# A minibinder for a CheY-like receiver domain protein

Target, a CheY-like receiver domain-containing protein from Methanobacterium congolense: MESYQINKDPGEDSIMESHLEFYRTFLKQYLSSLGIEAEFEENNEKLFLVLNNCPWIHECEKNHIFCLNCQAIAETILKWINLTGTVKNKSNIANGSSNCIFTFNF

Starting binder, 88 residues: SKLLLLITITFKLMNGEILTADSVIKDAKKALKKGDITKKQYKKIKKEAKKVQKIIDEVYEEYGPNSLEYRQAQFILLAVAYLVLNNN

Computed backbone of the complex, before any changes:
């Protein structure tokens, strides 16, 4: 399995894009199975995961650890397929935002 | 490594296995014996998993064992392990 670092050799960029496409498809499908509408957005070489609803909204309002469920899923799967990176939460529906937004740091 | 514990928990949830605090504590104890996590991390996972089990139980009682809500609530156990293992 090749490195997932950005701006390496052309062949590695193609492999990284292939694994990243698999990751986006797999995660979106899995979150959908949990009742979560998820979209990926890209701008300026940054990747965002945008969740349009929160099935744990009542629980998140009581205990913010529920807000980590999607972050934990996203980062664990990311690392499982050998994409080096971390996932950080930018905003939460439970805190009044329109969406839950996560950023990726590769 | 600590990643192996998180992968184990994630795949059990993805495969539809019923997770409880006791099952996660058992997996964490195995990870401790292998040297994948520290004793401090194990004790914290155990403490926090028992705490969130109350929340999971409330969801179970309200929505039932076959509900999407109960399946979703079990994911808090992954969040607990993730938080402990990534907060050093």
């Amino acid at each position: 399995m090749e490195s997932y670092q950005i701006n390496k050799d052309p062949g590695e960029d193609s492999i990284m894009e292939s694994h990243l496409e698999f990751y986006r498809t797999f995660l979106k499908q899995y979150l959908s199975s949990l009742g979560i509408e998820a979209e990926f957005e890209e701008n300026n070489e940054k990747l965002f995961l945008v969740l349009n609803n929160c099935p744990w909204i009542h629980e998140c309002e009581k205990n913010h650890i529920f807000c980590l469920n999607c972050q934990a899923i996203a980062e664990t799967i990311l690392k499982w397929i050998n994409l080096t990176g971390t996932v950080k939460n930018k905003s939460n529906i439970a805190n009044g935002s329109s969406n839950c937004i996560f950023t990726f740091n590769f | 490594s600590k990643l192996l514990l998180l992968i184990t928990i994630t795949f059990k949830l993805m495969n539809g296995e019923i997770l409880t605090a006791d099952s996660v504590i058992k997996d964490a104890k195995k990870a401790l014996k292998k040297g994948d996590i520290t004793k401090k991390q194990y004790k914290k996972i155990k403490k926090e998993a028992k705490k969130v089990q109350k929340i999971i139980d409330e969801v179970y009682e309200e929505y039932g064992p076959n509900s999407l809500e109960y399946r979703q609530a079990q994911f808090i156990l992954l969040a607990v392990a993730y938080l402990v293992l990534n907060n050093n």

The site is mostly helical. Binder helix 4 lies across its center, from target L34 and W56 to target Q71 and E75. Helix 1 covers a largely hydrophobic flank around target F26, Y30 and W80, and helix 3 meets target N63 and F66.

All structures and binding outcomes here are computed, not measured. Each round is compared with the parent sequence, the best design up to that point.

## The central helix and its flanks

Round 1 tests L6W/L78M. Binder L6, in helix 1, grazes target T76, and L78, in helix 4, rests against target A72 and I73. The variant's predicted binding is far weaker than that of the parent sequence. No reliable bound structure emerges. Crowding by tryptophan is plausible, but neither substitution is tested alone.

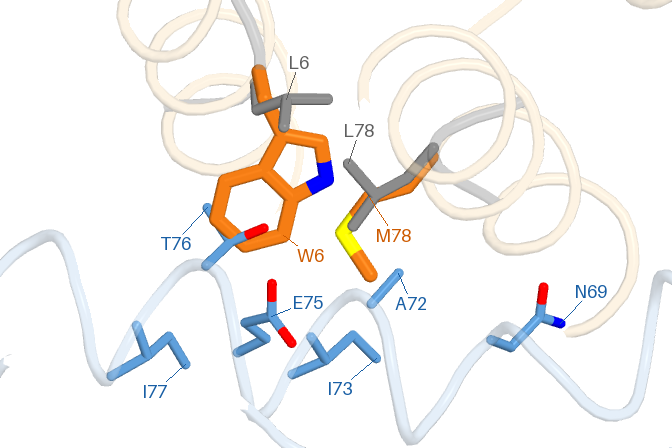
L6W/L78M overlaid on the parent pose near target A72, I73 and T76, with old side chains gray, new ones orange and target residues blue. Here and below, any dashes link polar atoms that lie close in one sampled model; the text counts only contacts that most of the models share.

Round 2 makes E58I at a helix 3 position with no lasting target contact. Put simply, the binder is expected to stick about as before, and the parent sequence stays. Isoleucine finds no steady partner either, which probably explains the tie.

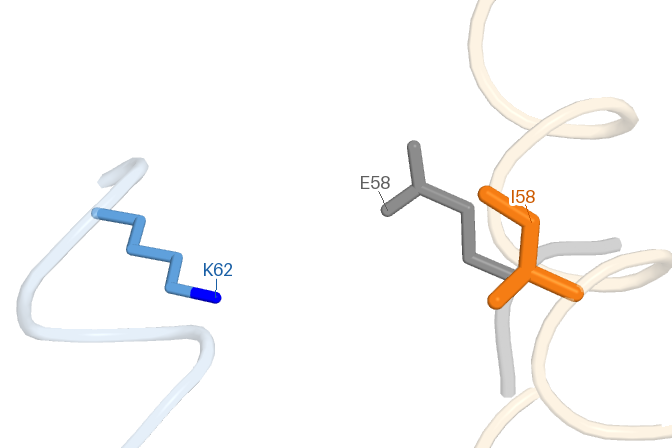
E58I beside target K62.

Round 3 pairs M14I/V80I. Binder M14 nestles against target F26, Y30 and I77, while V80 meets target I65. The variant is dropped, with worse predicted binding. Its placement is uncertain, though branched isoleucine may lack methionine's reach at position 14.

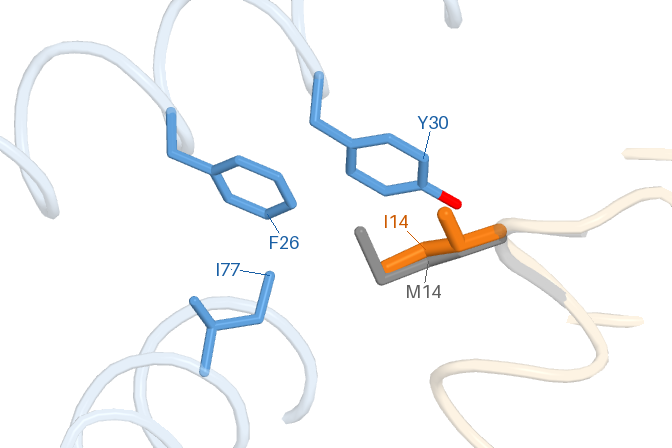
M14I with target F26, Y30 and I77.

Round 4 combines E58R/A79L. Binder E58 has no steady partner, and A79 sits against target L68 and N69. Predicted binding after the pair: greatly reduced. With no dependable pose, one guess is that leucine overfills the space alanine occupies.

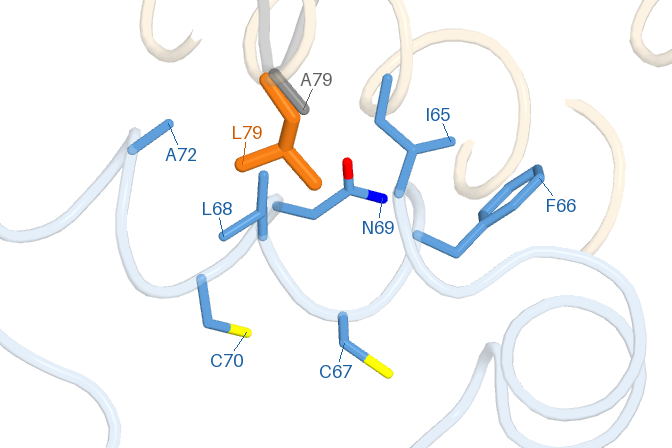
A79L overlaid on the parent pose near target I65, L68 and N69.

Round 5 tries L13F, where the helix 1 leucine only brushes target Y30. Binding drops, per the model. The complex is not confidently placed, and so slight an original contact does not explain the loss.

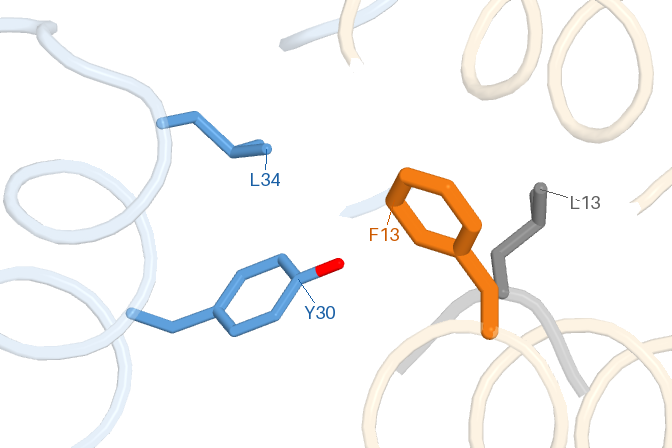
L13F near target Y30 and L34.

Round 6 introduces V59D/Q72Y/F75L. Binder V59 skims target E59. Binder Q72 hydrogen-bonds to target W56 and the L34 backbone, and F75 lies against target Y30, L34, N69 and I73. This variant's computed binding is far weaker than the parent's, with no clear docking arrangement. Charge repulsion from target E59, disrupted hydrogen bonds and lost aromatic packing could all contribute.

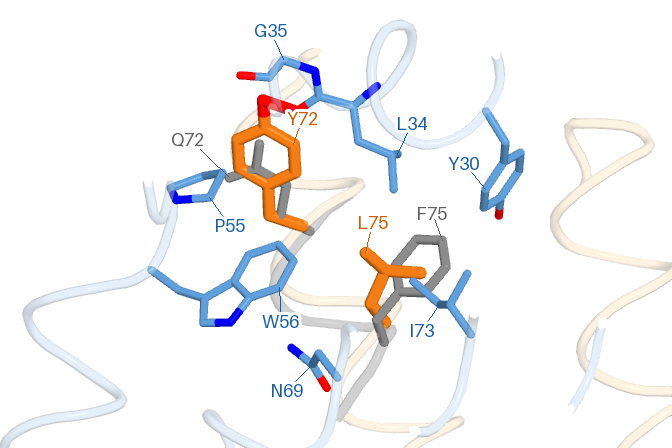
Q72Y/F75L among target Y30, L34, P55 and W56.

Round 7 makes I76K in helix 4, where isoleucine touches target I65 and F66. In short, the binder is predicted to stick far less tightly. No trustworthy pose results, and burying a charge against those hydrophobic residues is a likely cost.

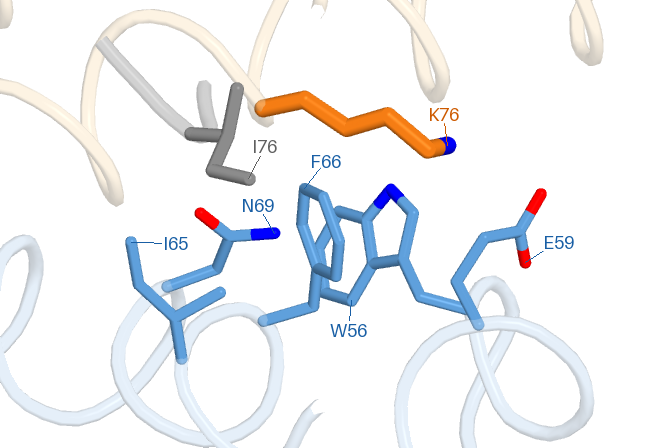
I76K near target I65, F66 and N69.

Round 8 tests L3I/I7H/L78W. Binder L3 contacts target K79, I7 contacts target W80, and L78 contacts target A72 and I73. The variant is discarded, as modelled binding is far worse. Its geometry is unresolved, but tryptophan may be too bulky at 78 and histidine too polar at 7.

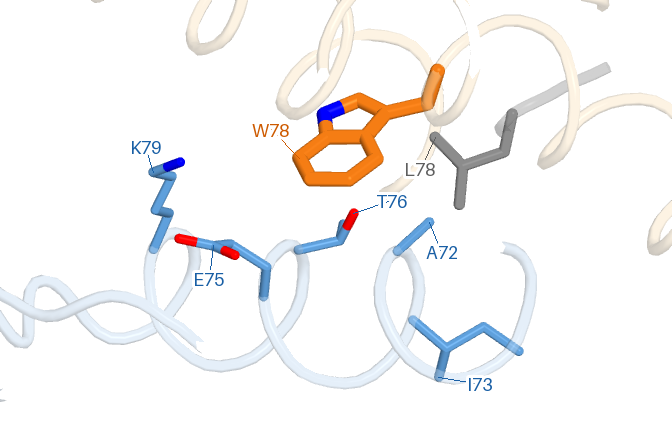
L78W near target A72, I73 and T76.

Round 9 makes M14V alone, replacing the methionine that reaches target F26, Y30 and I77. Computed binding afterward: reduced. No firm pose is available, but as in round 3, a shorter, branched side chain probably covers this patch poorly.

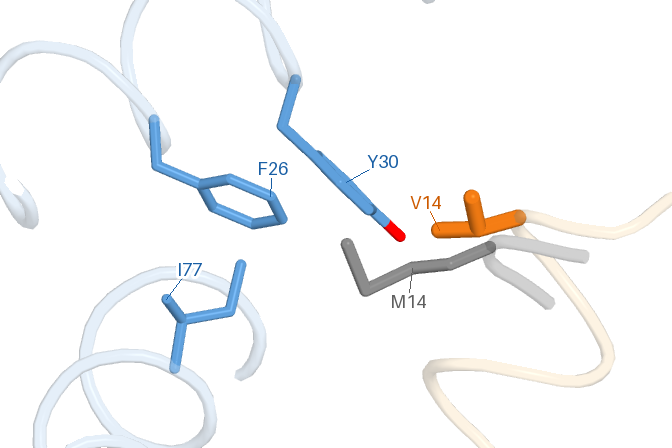
M14V with target F26, Y30 and I77.

## Along helix 4

Round 10 tries F75H, changing the ring that lies against target Y30, L34, N69 and I73. Binding rises sharply, per the model, and this variant becomes the parent sequence. H75 hydrogen-bonds to target Y30 while still touching target L34 and I73. Binder R71 also gains hydrogen bonding to target S33 and contact with target L34. Histidine seems to suit this spot by offering a polar partner to the tyrosine while keeping a flat ring for packing.

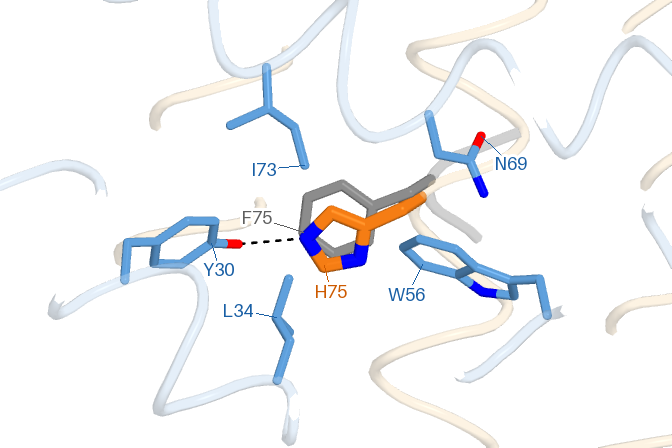
F75H among target Y30, L34 and I73.

Round 11 makes Y82F. Binder Y82 lies along target Q71, A72 and E75, hydrogen-bonding to the glutamine and glutamate. The variant's predicted binding is weaker than that of the parent sequence. F82 keeps the packing but loses the hydrogen bonds, which suggests that the hydroxyl itself matters.

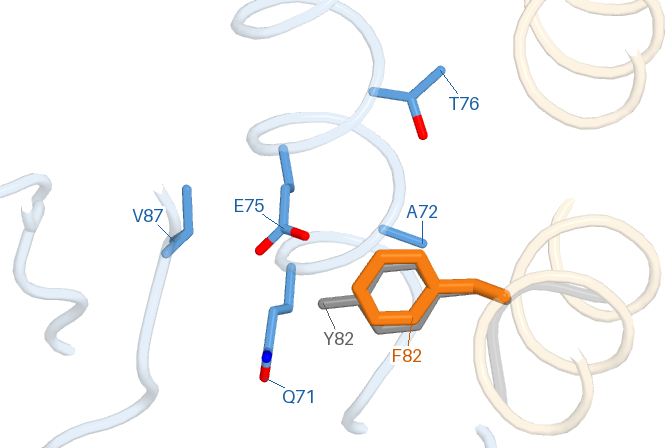
Y82F beside target Q71, A72 and E75.

Round 12 tests L68P, early in binder helix 4, where leucine touches target L34. Put simply, the binder is expected to hold about as well as before, so L68 stays. Proline makes no steady contact, binder R71 loses a hydrogen bond to target S33 and its packing with target L34, and the binder Q72 backbone loses its bond to target W56. These losses leave the tie unexplained, unless the contacts add little.

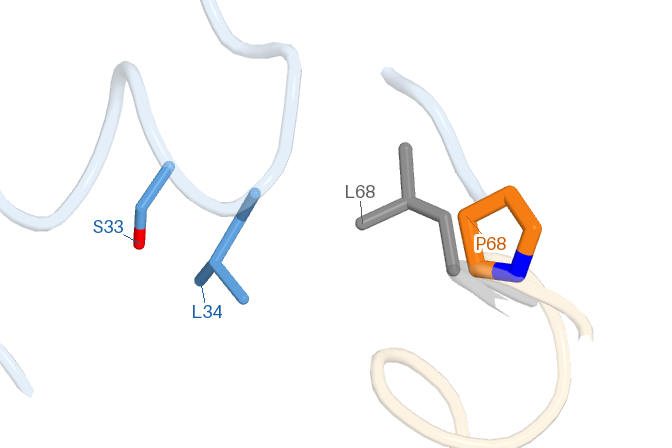
Binder L68P near target S33 and L34.

Round 13 combines M14Q/R71K/Y82K. In this parent, M14 touches target F26 and Y30, R71 bonds to target S33, and Y82 bonds to target Q71 and E75. The variant is dropped, with far worse predicted binding and no credible pose. Giving up both methionine's hydrophobic surface and tyrosine's ring may outweigh any attraction between K82 and target E75.

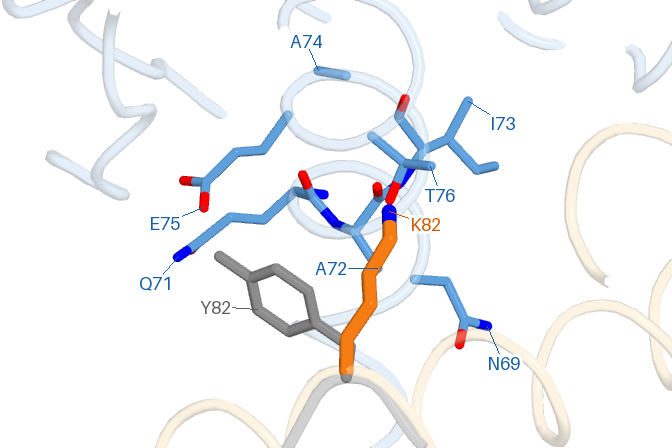
Y82K overlaid on the parent pose near target Q71, A72 and E75.

Round 14 pairs L6H/H75Y. Binder L6 lightly touches target T76, and H75 bonds to target Y30. Modelled binding after the pair: greatly reduced. The new contacts cannot be assigned. Tyrosine may be too long for position 75, although L6H could share the responsibility.

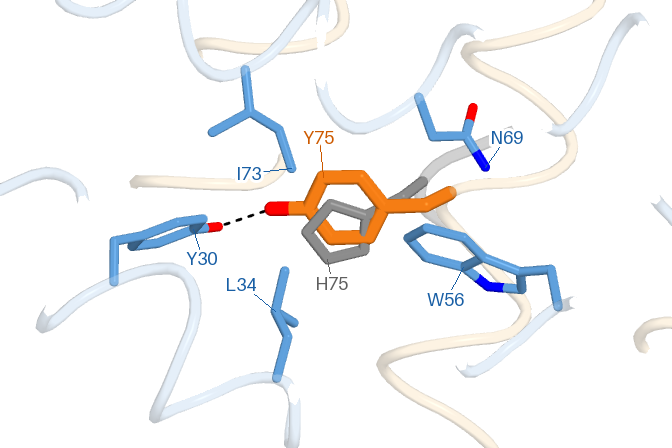
H75Y among target Y30, L34 and W56.

Round 15 tries H75F/I76G, replacing the histidine bonded to target Y30 and the isoleucine against target I65 and F66. Binding rises, per the model, and both substitutions carry forward. F75 contacts target Y30, L34, W56, N69 and I73, while G76 hardly meets the target. Binder R71 loses its bonds to target S33, but helix 3 gains packing: E48 with target I65, V52 with target F66, and I55 with target E59.

Because position 75 reverts, this design differs from the start only by I76G, which isolates glycine's predicted benefit over that sequence. Removing the side chain plausibly lets helix 3 settle closer. H75 together with G76 is untested.

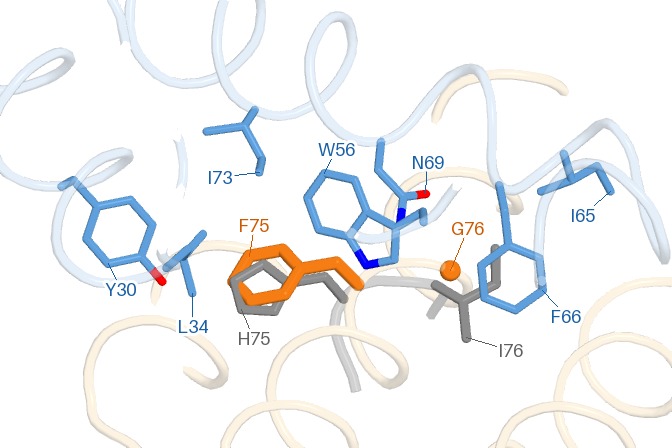
H75F/I76G with target Y30, W56, I65 and F66.

## The flanks at helices 1 and 3

Round 16 introduces M14R/E58K/V80I. Binder M14 touches target F26, Y30 and I77, E58 now forms a salt bridge with target K62, and V80 touches target I65. The variant's computed binding is weaker than that of the parent sequence. R14 keeps target F26 and Y30 but loses I77, K58 has no steady partner, and I80 still meets target I65. Binder T10 and F11 gain contacts with target Y30 and F26 respectively, yet the helix 3 packing from round 15 disappears. Charge reversal beside target K62 may push that helix away, though no substitution is isolated.

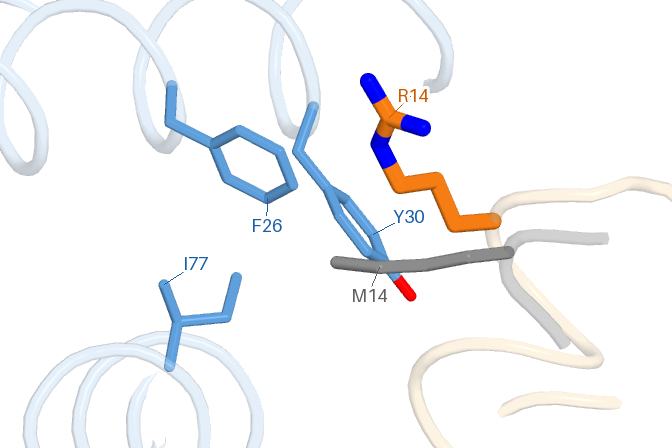
M14R with target F26, Y30 and I77.

Round 17 makes L3D/T10L/F11L in helix 1. Binder L3 rests on target K79, T10 grazes target T76 and I77, and F11 lies against target W80. In short, the binder is predicted to stick more tightly, and all three are kept. D3 adds a salt bridge to target K79, L10 packs against target T76 and I77, and L11 retains target W80. Binder L6 and I7 also gain contact with target K79, and M14 with target W80. Charge pairing and fuller hydrophobic coverage probably help, but the credit belongs to the set.

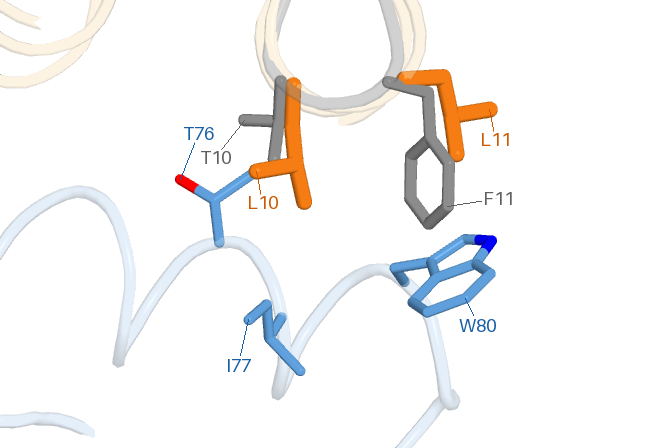
T10L/F11L beside target T76, I77 and W80.

## The whole interface

The best design overall is the round 17 variant, which carries L3D/T10L/F11L/I76G and is predicted to bind far better than the start, with a confidently modelled interface.

Final binder: SKDLLLITILLKLMNGEILTADSVIKDAKKALKKGDITKKQYKKIKKEAKKVQKIIDEVYEEYGPNSLEYRQAQFGLLAVAYLVLNNN

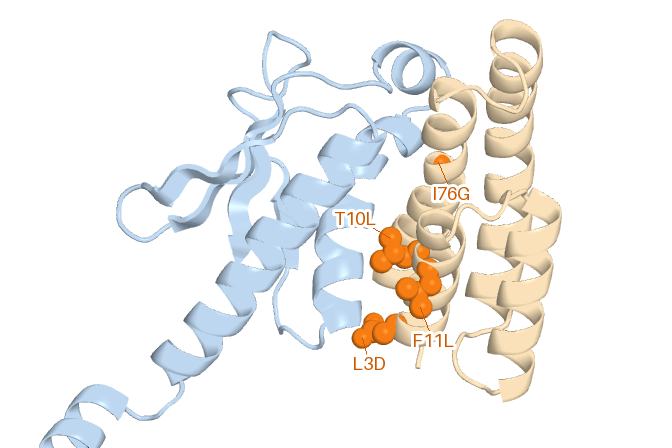
The final complex, with the target pale blue, the binder pale orange and side chains that differ from the start as orange spheres.

The predictions favor a closely fitting helix 4. Glycine is preferred at 76 over isoleucine and especially lysine. Position 75 takes a ring: phenylalanine alongside G76, or histidine alongside I76. Y82 is best left with its hydroxyl for target Q71 and E75. Binder Q72, L78 and a small A79 are worth retaining, although they are changed only in combinations.

On helix 1, the predictions favor a long, flexible methionine at 14 and, as a set, aspartate at 3 facing target K79 with leucines at 10 and 11. On helix 3, they favor packing against target I65 and F66, with E58 available to pair with target K62. They argue against short, branched residues at 14, phenylalanine at 13, a positive charge at 76 and, less certainly, extra bulk at 78 or 79.